The target is ATP phosphoribosyltransferase from Hydrogenobaculum sp., the enzyme that catalyses the first step of histidine biosynthesis. The site combines several helices bearing aromatic side chains with strands and loops rich in charged residues.

Target sequence: MLKIAIPKGRLLEEVSELFLSKSLIPSKIEESRKLIVDIDYFRFLIVKPSDVATYVEQGAADIGVVGLDVLKEEPKEIYEILDLKNIGKCSMVVAGKPEKLGDYKILHFTKVATKYVNIARSFFEGKDVSINIIKLNGSVEIAPIIGLSDYIVDITQTGKTLKENGLIVMEKIFDSHAKIICNKVAFRIKKYDIFKILDKLSDI

Starting minibinder, 68 residues: SSEEKTLDGVFEEAEEILAQKKKNAKAMSGRAKRAVLYAEDDDDDPDADQNPNKISIKTLKRLMKKHQ

Folding the sequences together gives this model.
Amino acid sequence: MLKIAIPKGRLLEEVSELFLSKSLIPSKIEESRKLIVDIDYFRFLIVKPSDVATYVEQGAADIGVVGLDVLKEEPKEIYEILDLKNIGKCSMVVAGKPEKLGDYKILHFTKVATKYVNIARSFFEGKDVSINIIKLNGSVEIAPIIGLSDYIVDITQTGKTLKENGLIVMEKIFDSHAKIICNKVAFRIKKYDIFKILDKLSDI
Amino acid sequence: SSEEKTLDGVFEEAEEILAQKKKNAKAMSGRAKRAVLYAEDDDDDPDADQNPNKISIKTLKRLMKKHQ
Repeated sequence: MLKIAIPKGRLLEEVSELFLSKSLIPSKIEESRKLIVDIDYFRFLIVKPSDVATYVEQGAADIGVVGLDVLKEEPKEIYEILDLKNIGKCSMVVAGKPEKLGDYKILHFTKVATKYVNIARSFFEGKDVSINIIKLNGSVEIAPIIGLSDYIVDITQTGKTLKENGLIVMEKIFDSHAKIICNKVAFRIKKYDIFKILDKLSDI
Repeated sequence: SSEEKTLDGVFEEAEEILAQKKKNAKAMSGRAKRAVLYAEDDDDDPDADQNPNKISIKTLKRLMKKHQ
């Protein structure tokens, strides 16, 4: 039995469709009140996106599906074994009001609202620009509108929400997509099951 | 089986590659380590990828041919 951590929400549907399309499962994984779903040789653990890597690192899951944004924000002791480049696509960006354009590269001690504290800190450190971080757990687009921050660092898919709120993308930090991650012990112990899955998934 | 013995060798060598990447990363400064961690992946040459946690299916398939 192979234990797979899958995040709740959008990624669950995308991963379920992928596994079905590759004949890894005979039927879709339905999001329900059940948190553990057994299908054939798989045990799916349906968890919060931010917890997937913890379940894999601790060995409660053998593999997991997680966004690159989550992994870059909080690195874990795991192996990254496959890029699912068409799943969970988004971009990590610096954004803000148009009148703030250009100043983020040179002006020190501006306020940056973000859920992604480590990514934001690393990006501005690479620019040799000091910032004041305001950590928010979501809806960070509000901050520059009401004057709480000068910029945000956040993910965006199409930029529509930013545009509708009078914000522009100032710089793309990186593109994000889903990855398959693996527990370091399971990589050795369950290598046959892991290789079979990777082989079936890698021809996308 | 023969396929199982081949995969044993493949995954053993894959872990050696990962261990070497980790050794190289320990020799880096903190700033250089963060640069590698946040760098974009190099899908065209996975052997040049410095990410100490990453092993690609392309590398595993190459090792499959080597160990056959």

Every statement about binding here rests on predicted structures, and nothing has been measured.

Binder helix 1 lies along target F187, K191, Y192 and F195, while helix 2 meets target K72, S122 and E125. A long loop follows and forms backbone hydrogen bonds with target E80. Helix 3 then reaches target L82, F195 and S202. Each variant edits the best binder so far, called the reference, and is compared with it. The starting design is the first reference.

## Variant 1: R31H/I57H

Binder R31, in helix 2, only grazes target E125, G126 and D128. I57, in helix 3, rests against target L82, F195, L198 and S202. Computed against the reference, R31H/I57H is negative for binding and is dropped.

H31 makes no lasting contact. H57 hydrogen-bonds to target D199 and S202 but leaves L82. A polar ring probably suits this largely hydrophobic patch less well than isoleucine, although the two edits are not separated.

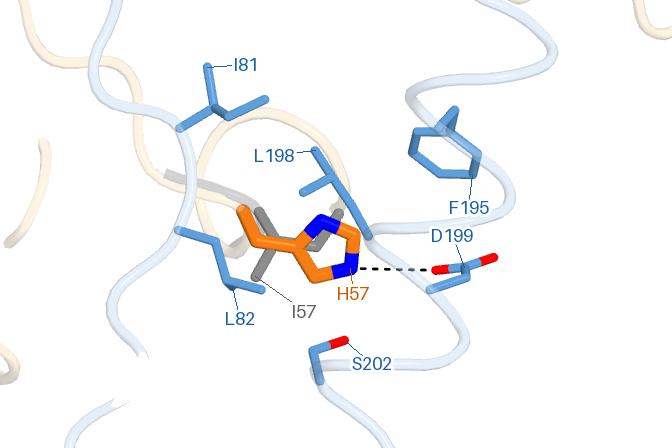
I57H near target L82, F195, D199 and S202, with the old side chain in gray, the new one in orange and target residues in blue. Dashes in these pictures mark polar contacts in a single prediction; the description keeps to bonds found in a majority of the models.

## Variant 2: G30K/Y38F

In binder helix 2, G30 has no steady partner, while Y38 touches target K72 and S122 and hydrogen-bonds to the K72 backbone. With G30K/Y38F, the design likely ranks above the reference as a binder, and both edits are carried forward.

K30 forms a salt bridge with target E125, and F38 settles among target S122, F123, I173 and F174. Losing the hydroxyl plausibly lets the ring enter a hydrophobic pocket without burying a polar group. Either edit could contribute to the gain.

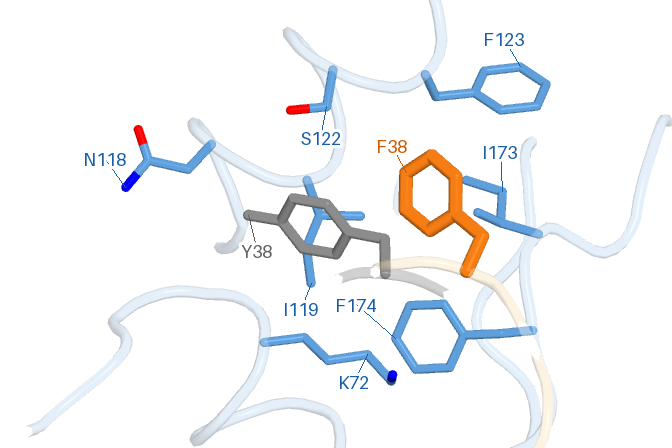
Y38F with target K72, S122, F123, I173 and F174.

## Variant 3: D41R/N53V

In the binder loop, D41 pairs with target K179 but also sits near the acidic E80 and D83. Binder N53 lies against target E80, joined by a backbone hydrogen bond. The complex bearing D41R/N53V is likely looser than the reference complex, so neither edit stays.

R41 bridges to target D83 but approaches K85 and K179, while V53 retains the contacts with target E80. Arginine may simply exchange one repulsion for another, and a branched valine may strain the loop. The cost cannot be assigned to either alone.

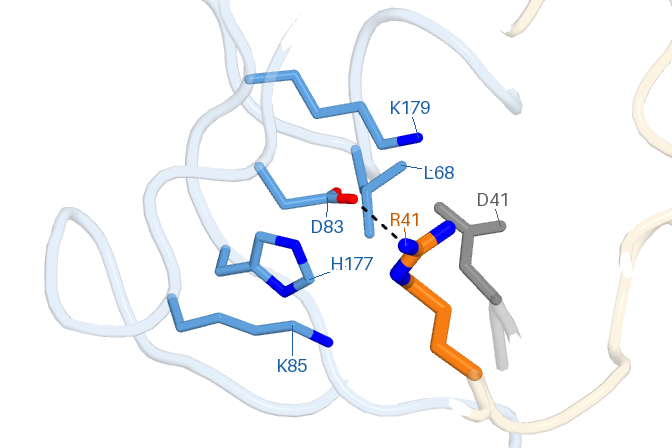
D41R beside target D83, K85 and K179.

## Variant 4: L7I

Binder L7, in helix 1, lies against target K191, Y192 and F195. When L7I is introduced into the reference, predicted binding improves slightly, and the edit is kept.

I7 touches the same residues. Its branching may fit this aromatic surface a little better, but the contacts do not explain the difference.

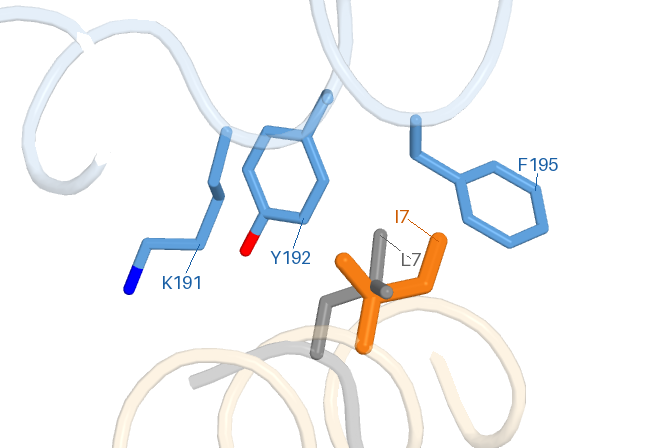
L7I against target K191, Y192 and F195.

## Variant 5: L18M/K54H

Binder L18, in helix 1, touches target Y79. In the loop, K54 forms a salt bridge with target D83, close to the like charge of K179. The computed effect of L18M/K54H on binding is flat, and the reference stands.

M18 still meets target Y79, and H54 leans on target E80 and hydrogen-bonds to D83. Each replacement seems to do comparable work. The bridge from binder K30 to target E125 disappears, which suggests it is not essential.

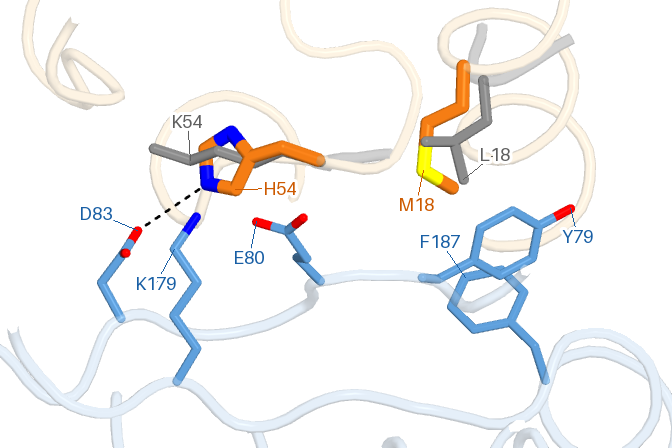
L18M and K54H with target Y79, E80, D83, K179 and F187.

## Variant 6: E40K/M64I

Binder E40, in the loop, sits near another acid, target D175, and M64 in helix 3 covers target F195. With E40K/M64I, the binder likely ranks alongside the reference, and the pair is not adopted.

K40 finds no stable partner, while I64 touches target F195 and I204. Removing a repulsion and adding a contact may count for little if both are exposed to water.

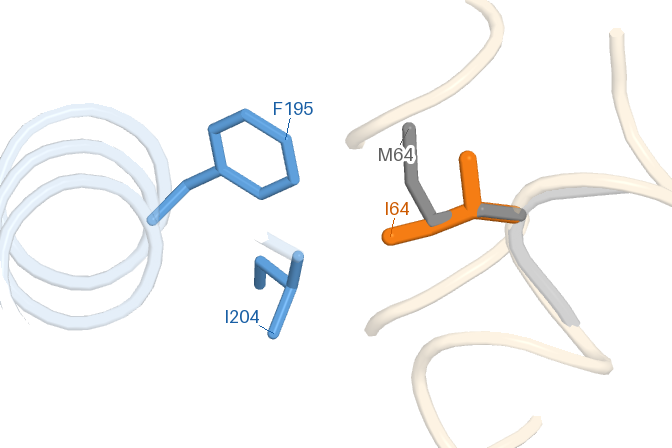
M64I next to target F195 and I204.

## Variant 7: D41Q

In the current reference, binder loop residue D41 lies close to the negative charge of target D83. The complex bearing D41Q is likely no different in strength, so the reference is unchanged.

Q41 hydrogen-bonds to target D83. Replacing a repulsion with a hydrogen bond looks attractive, but water and nearby lysines may already soften that repulsion.

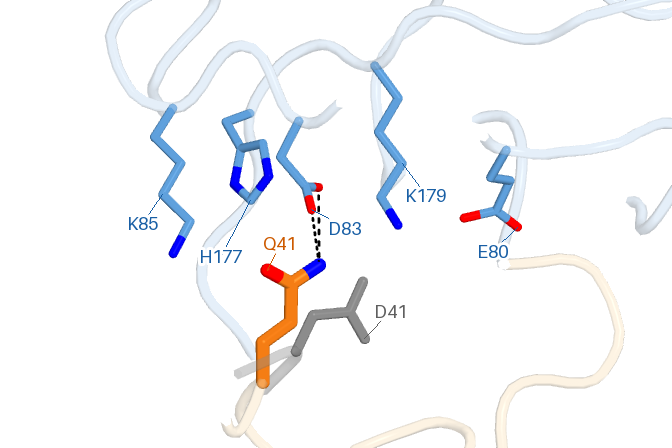
D41Q among target E80, D83, K85 and K179.

## Variant 8: K54E

This edit reverses the charge of binder K54, which pairs with target D83 and lies near K179. When K54E is introduced, predicted binding holds steady, and the reference keeps its lysine.

E54 bridges to target K179 and now has E80 and D83 as like-charged neighbours. Because the patch offers either charge both a partner and a repulsion, the effects probably offset each other.

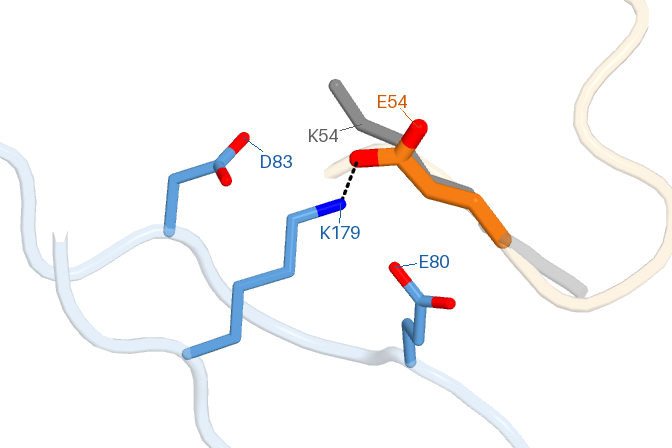
K54E with target E80, D83 and K179.

## Variant 9: F38Y/D43E

Binder F38 occupies the pocket of target S122, F123, I173 and F174, and loop residue D43 lies near target D83. Relative to the reference, F38Y/D43E is computed to be negative for binding and is set aside.

E43 gains a salt bridge with target K85. Y38 again hydrogen-bonds to the backbone of target K72, giving up F123, I173 and F174. This mirrors variant 2 and suggests that the hydroxyl draws the ring out of the pocket, though neither comparison isolates position 38.

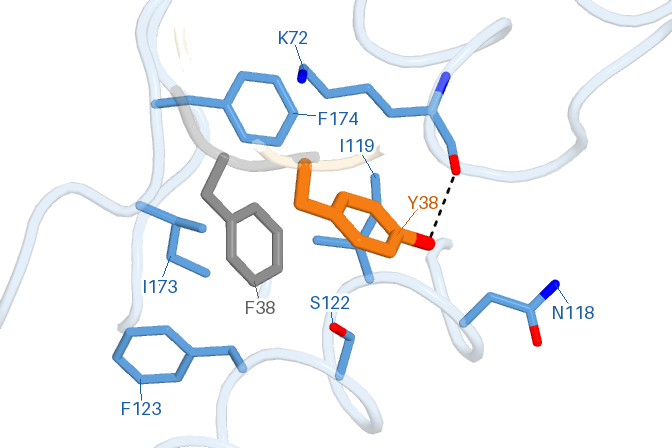
F38Y with target K72, I119, S122, F123, I173 and F174.

## Variant 10: A14W/E40N

Binder A14, in helix 1, sets its methyl group against target F187, and loop residue E40 neighbours target D175. With A14W/E40N, the binder likely ranks far below the reference, and both edits are discarded.

N40 hydrogen-bonds to the backbone of target D175. W14 spans target F187 and F195, while binder F11 loses its hold on target I194 and F195. The bulky indole probably crowds F11 out of place. Position 40 accepts lysine in variant 6, which makes tryptophan the likelier cause without proving it.

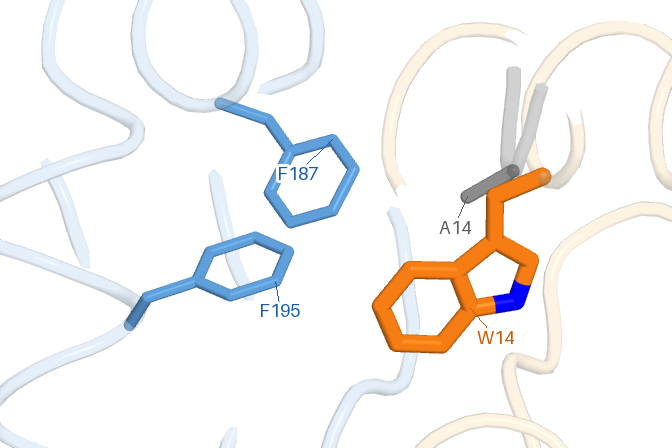
A14W against target F187 and F195.

## Variant 11: N51R

Binder N51, in the loop, hydrogen-bonds to target E80. The complex formed with N51R is likely about as tight as the reference complex, and the edit is not retained.

R51 makes a salt bridge with target E80 but comes near K72 and K179. Once more, attraction and repulsion appear to cancel.

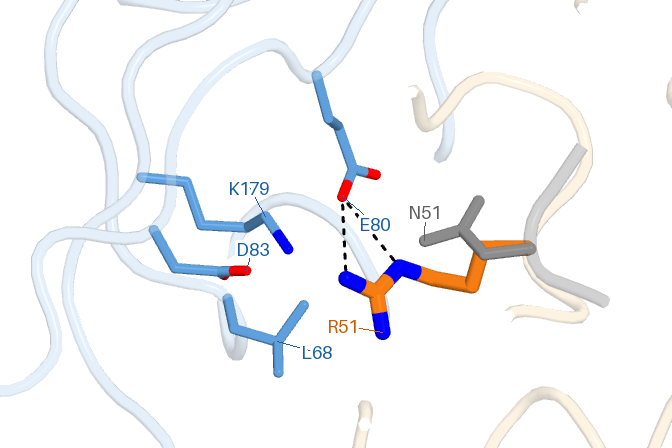
N51R near target E80, D83 and K179.

## Variant 12: F38I/I57T

Binder F38 fills its pocket beside target F123, I173 and F174, while I57 in helix 3 touches target L82, S202 and I204. When F38I/I57T enters the reference, modelled binding declines, so the pair is rejected.

The binder shifts on the target, and I38 lies against target K72, outside the pocket. T57 keeps target L82 and hydrogen-bonds to D83, but no longer reaches S202 or I204. Both edits shrink a hydrophobic side chain, so lost packing at either site could explain the decline.

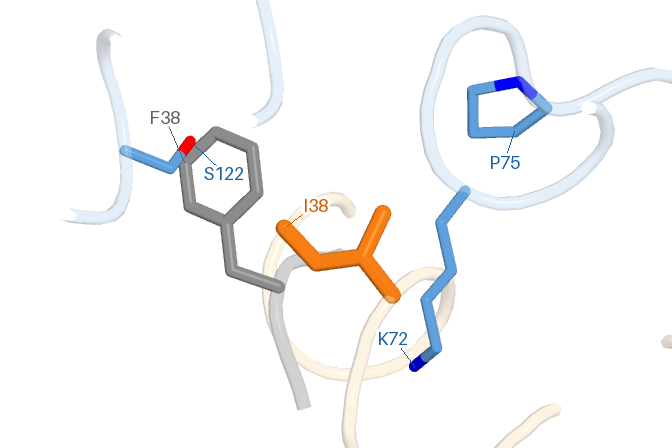
F38I near target K72, P75 and S122, with the old binder overlaid on the new pose.

## Variant 13: R34I/K54R

Binder R34, in helix 2, rests on target S122 and G126, and loop residue K54 pairs with target D83. Computed against the reference, R34I/K54R is slightly positive for binding, and this variant becomes the reference.

I34 sits on target E125 and G126. R54 keeps the bridge to target D83 and also lies against E80. Nearby, binder R31 now bridges to target D128 and hydrogen-bonds to the G126 backbone. A closer fit of helix 2 or the broader arginine contact at 54 could account for the small gain.

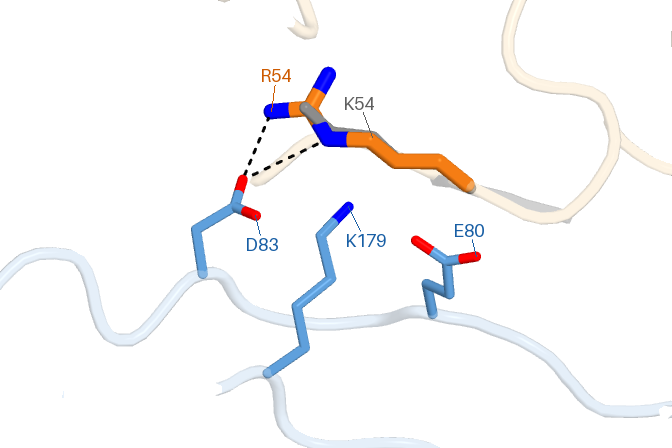
K54R with target E80, D83 and K179.

## Variant 14: L18F/R31K

Binder L18 touches target Y79, and R31 holds target D128 and the backbone of G126. With L18F/R31K, the binder is expected to rank level with the reference, which stays in place.

F18 reaches target F187 as well as Y79. K31 keeps the salt bridge but loses the backbone hydrogen bond. Together with variant 5, this suggests that position 18 accepts a range of hydrophobic shapes.

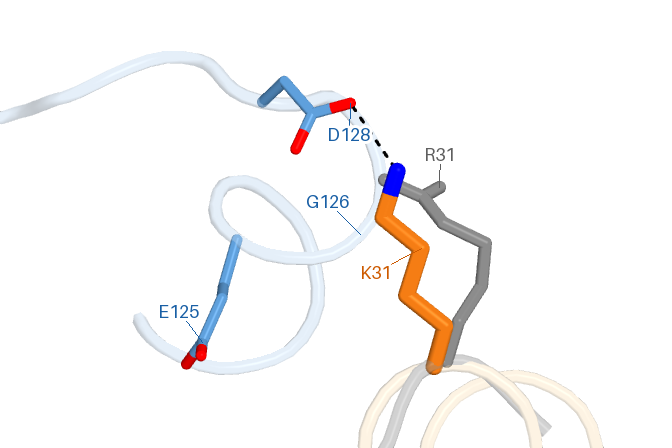
R31K beside target E125, G126 and D128.

## Variant 15: R31K/D41Q

Binder R31 engages target G126 and D128, while D41 in this reference pairs with target K179, close to E80 and D83. The complex bearing R31K/D41Q is likely neither tighter nor looser, and the edits are not carried forward.

K31 bridges to target D128 and hydrogen-bonds to the backbones of E125 and G126. Q41 hydrogen-bonds to target K179. Both positions keep their main partners, which probably explains the tolerance.

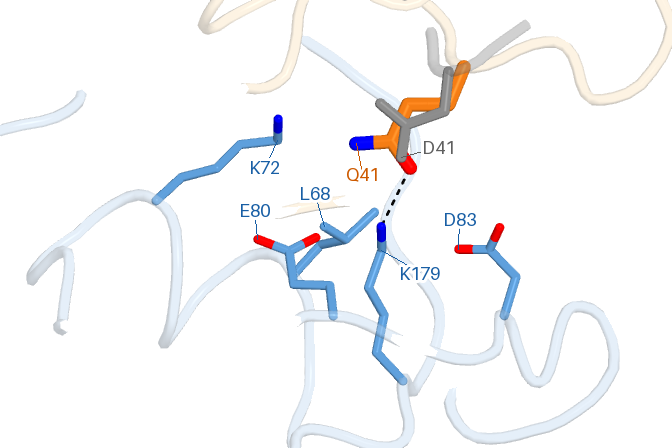
D41Q with target K72, E80, D83 and K179.

## Variant 16: D41Q

Here binder D41, with its bridge to target K179 and its acidic neighbours, is edited alone. When D41Q is introduced into the reference, predicted binding holds steady, and aspartate remains.

Q41 again hydrogen-bonds to target K179. Neutralising the side chain removes attraction and repulsion together, apparently with little net effect.

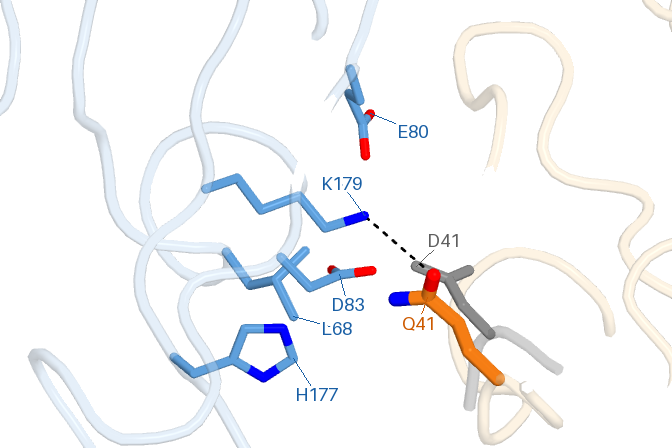
D41Q near target E80, D83, H177 and K179.

## The best design and what the target favors

The best design is variant 13, which carries L7I/G30K/R34I/Y38F/K54R. It is predicted to bind far better than the start, and its interface is modelled with confidence.

Final sequence: SSEEKTIDGVFEEAEEILAQKKKNAKAMSKRAKIAVLFAEDDDDDPDADQNPNRISIKTLKRLMKKHQ

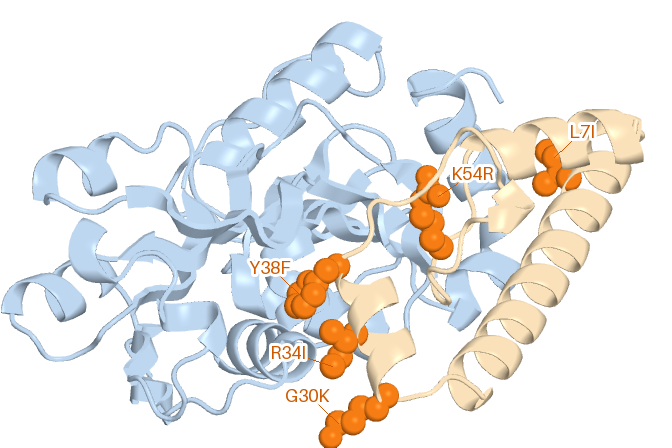
The final complex, with the target in pale blue, the binder in pale orange and side chains that differ from the start as orange spheres.

The predictions favor hydrophobic side chains of fitting size in three regions. In helix 1, binder I7, F11 and a small A14 cover the target surface from F187 to F195. In helix 2, F38 reaches the pocket of target F123, I173 and F174. In helix 3, I57 lies against target L82.

Around these anchors, the favored design sets positive K30 and R31 opposite target E125 and D128, with I34 alongside. Binder D8 and K22 pair with target K191 and E77, and the backbones of binder N53 and I55 hold target E80. Loop side chains facing the mixed charges of target E80, D83 and K179 are mostly permissive, and a new salt bridge there brings little predicted benefit.

The models argue against bulk at binder position 14, tyrosine or isoleucine at 38, polar residues at 57, and the combination D41R/N53V. Each warning comes from paired edits, with the most consistent evidence at 38 and 57. Overall, the predictions favor preserving close hydrophobic packing over adding polar contacts.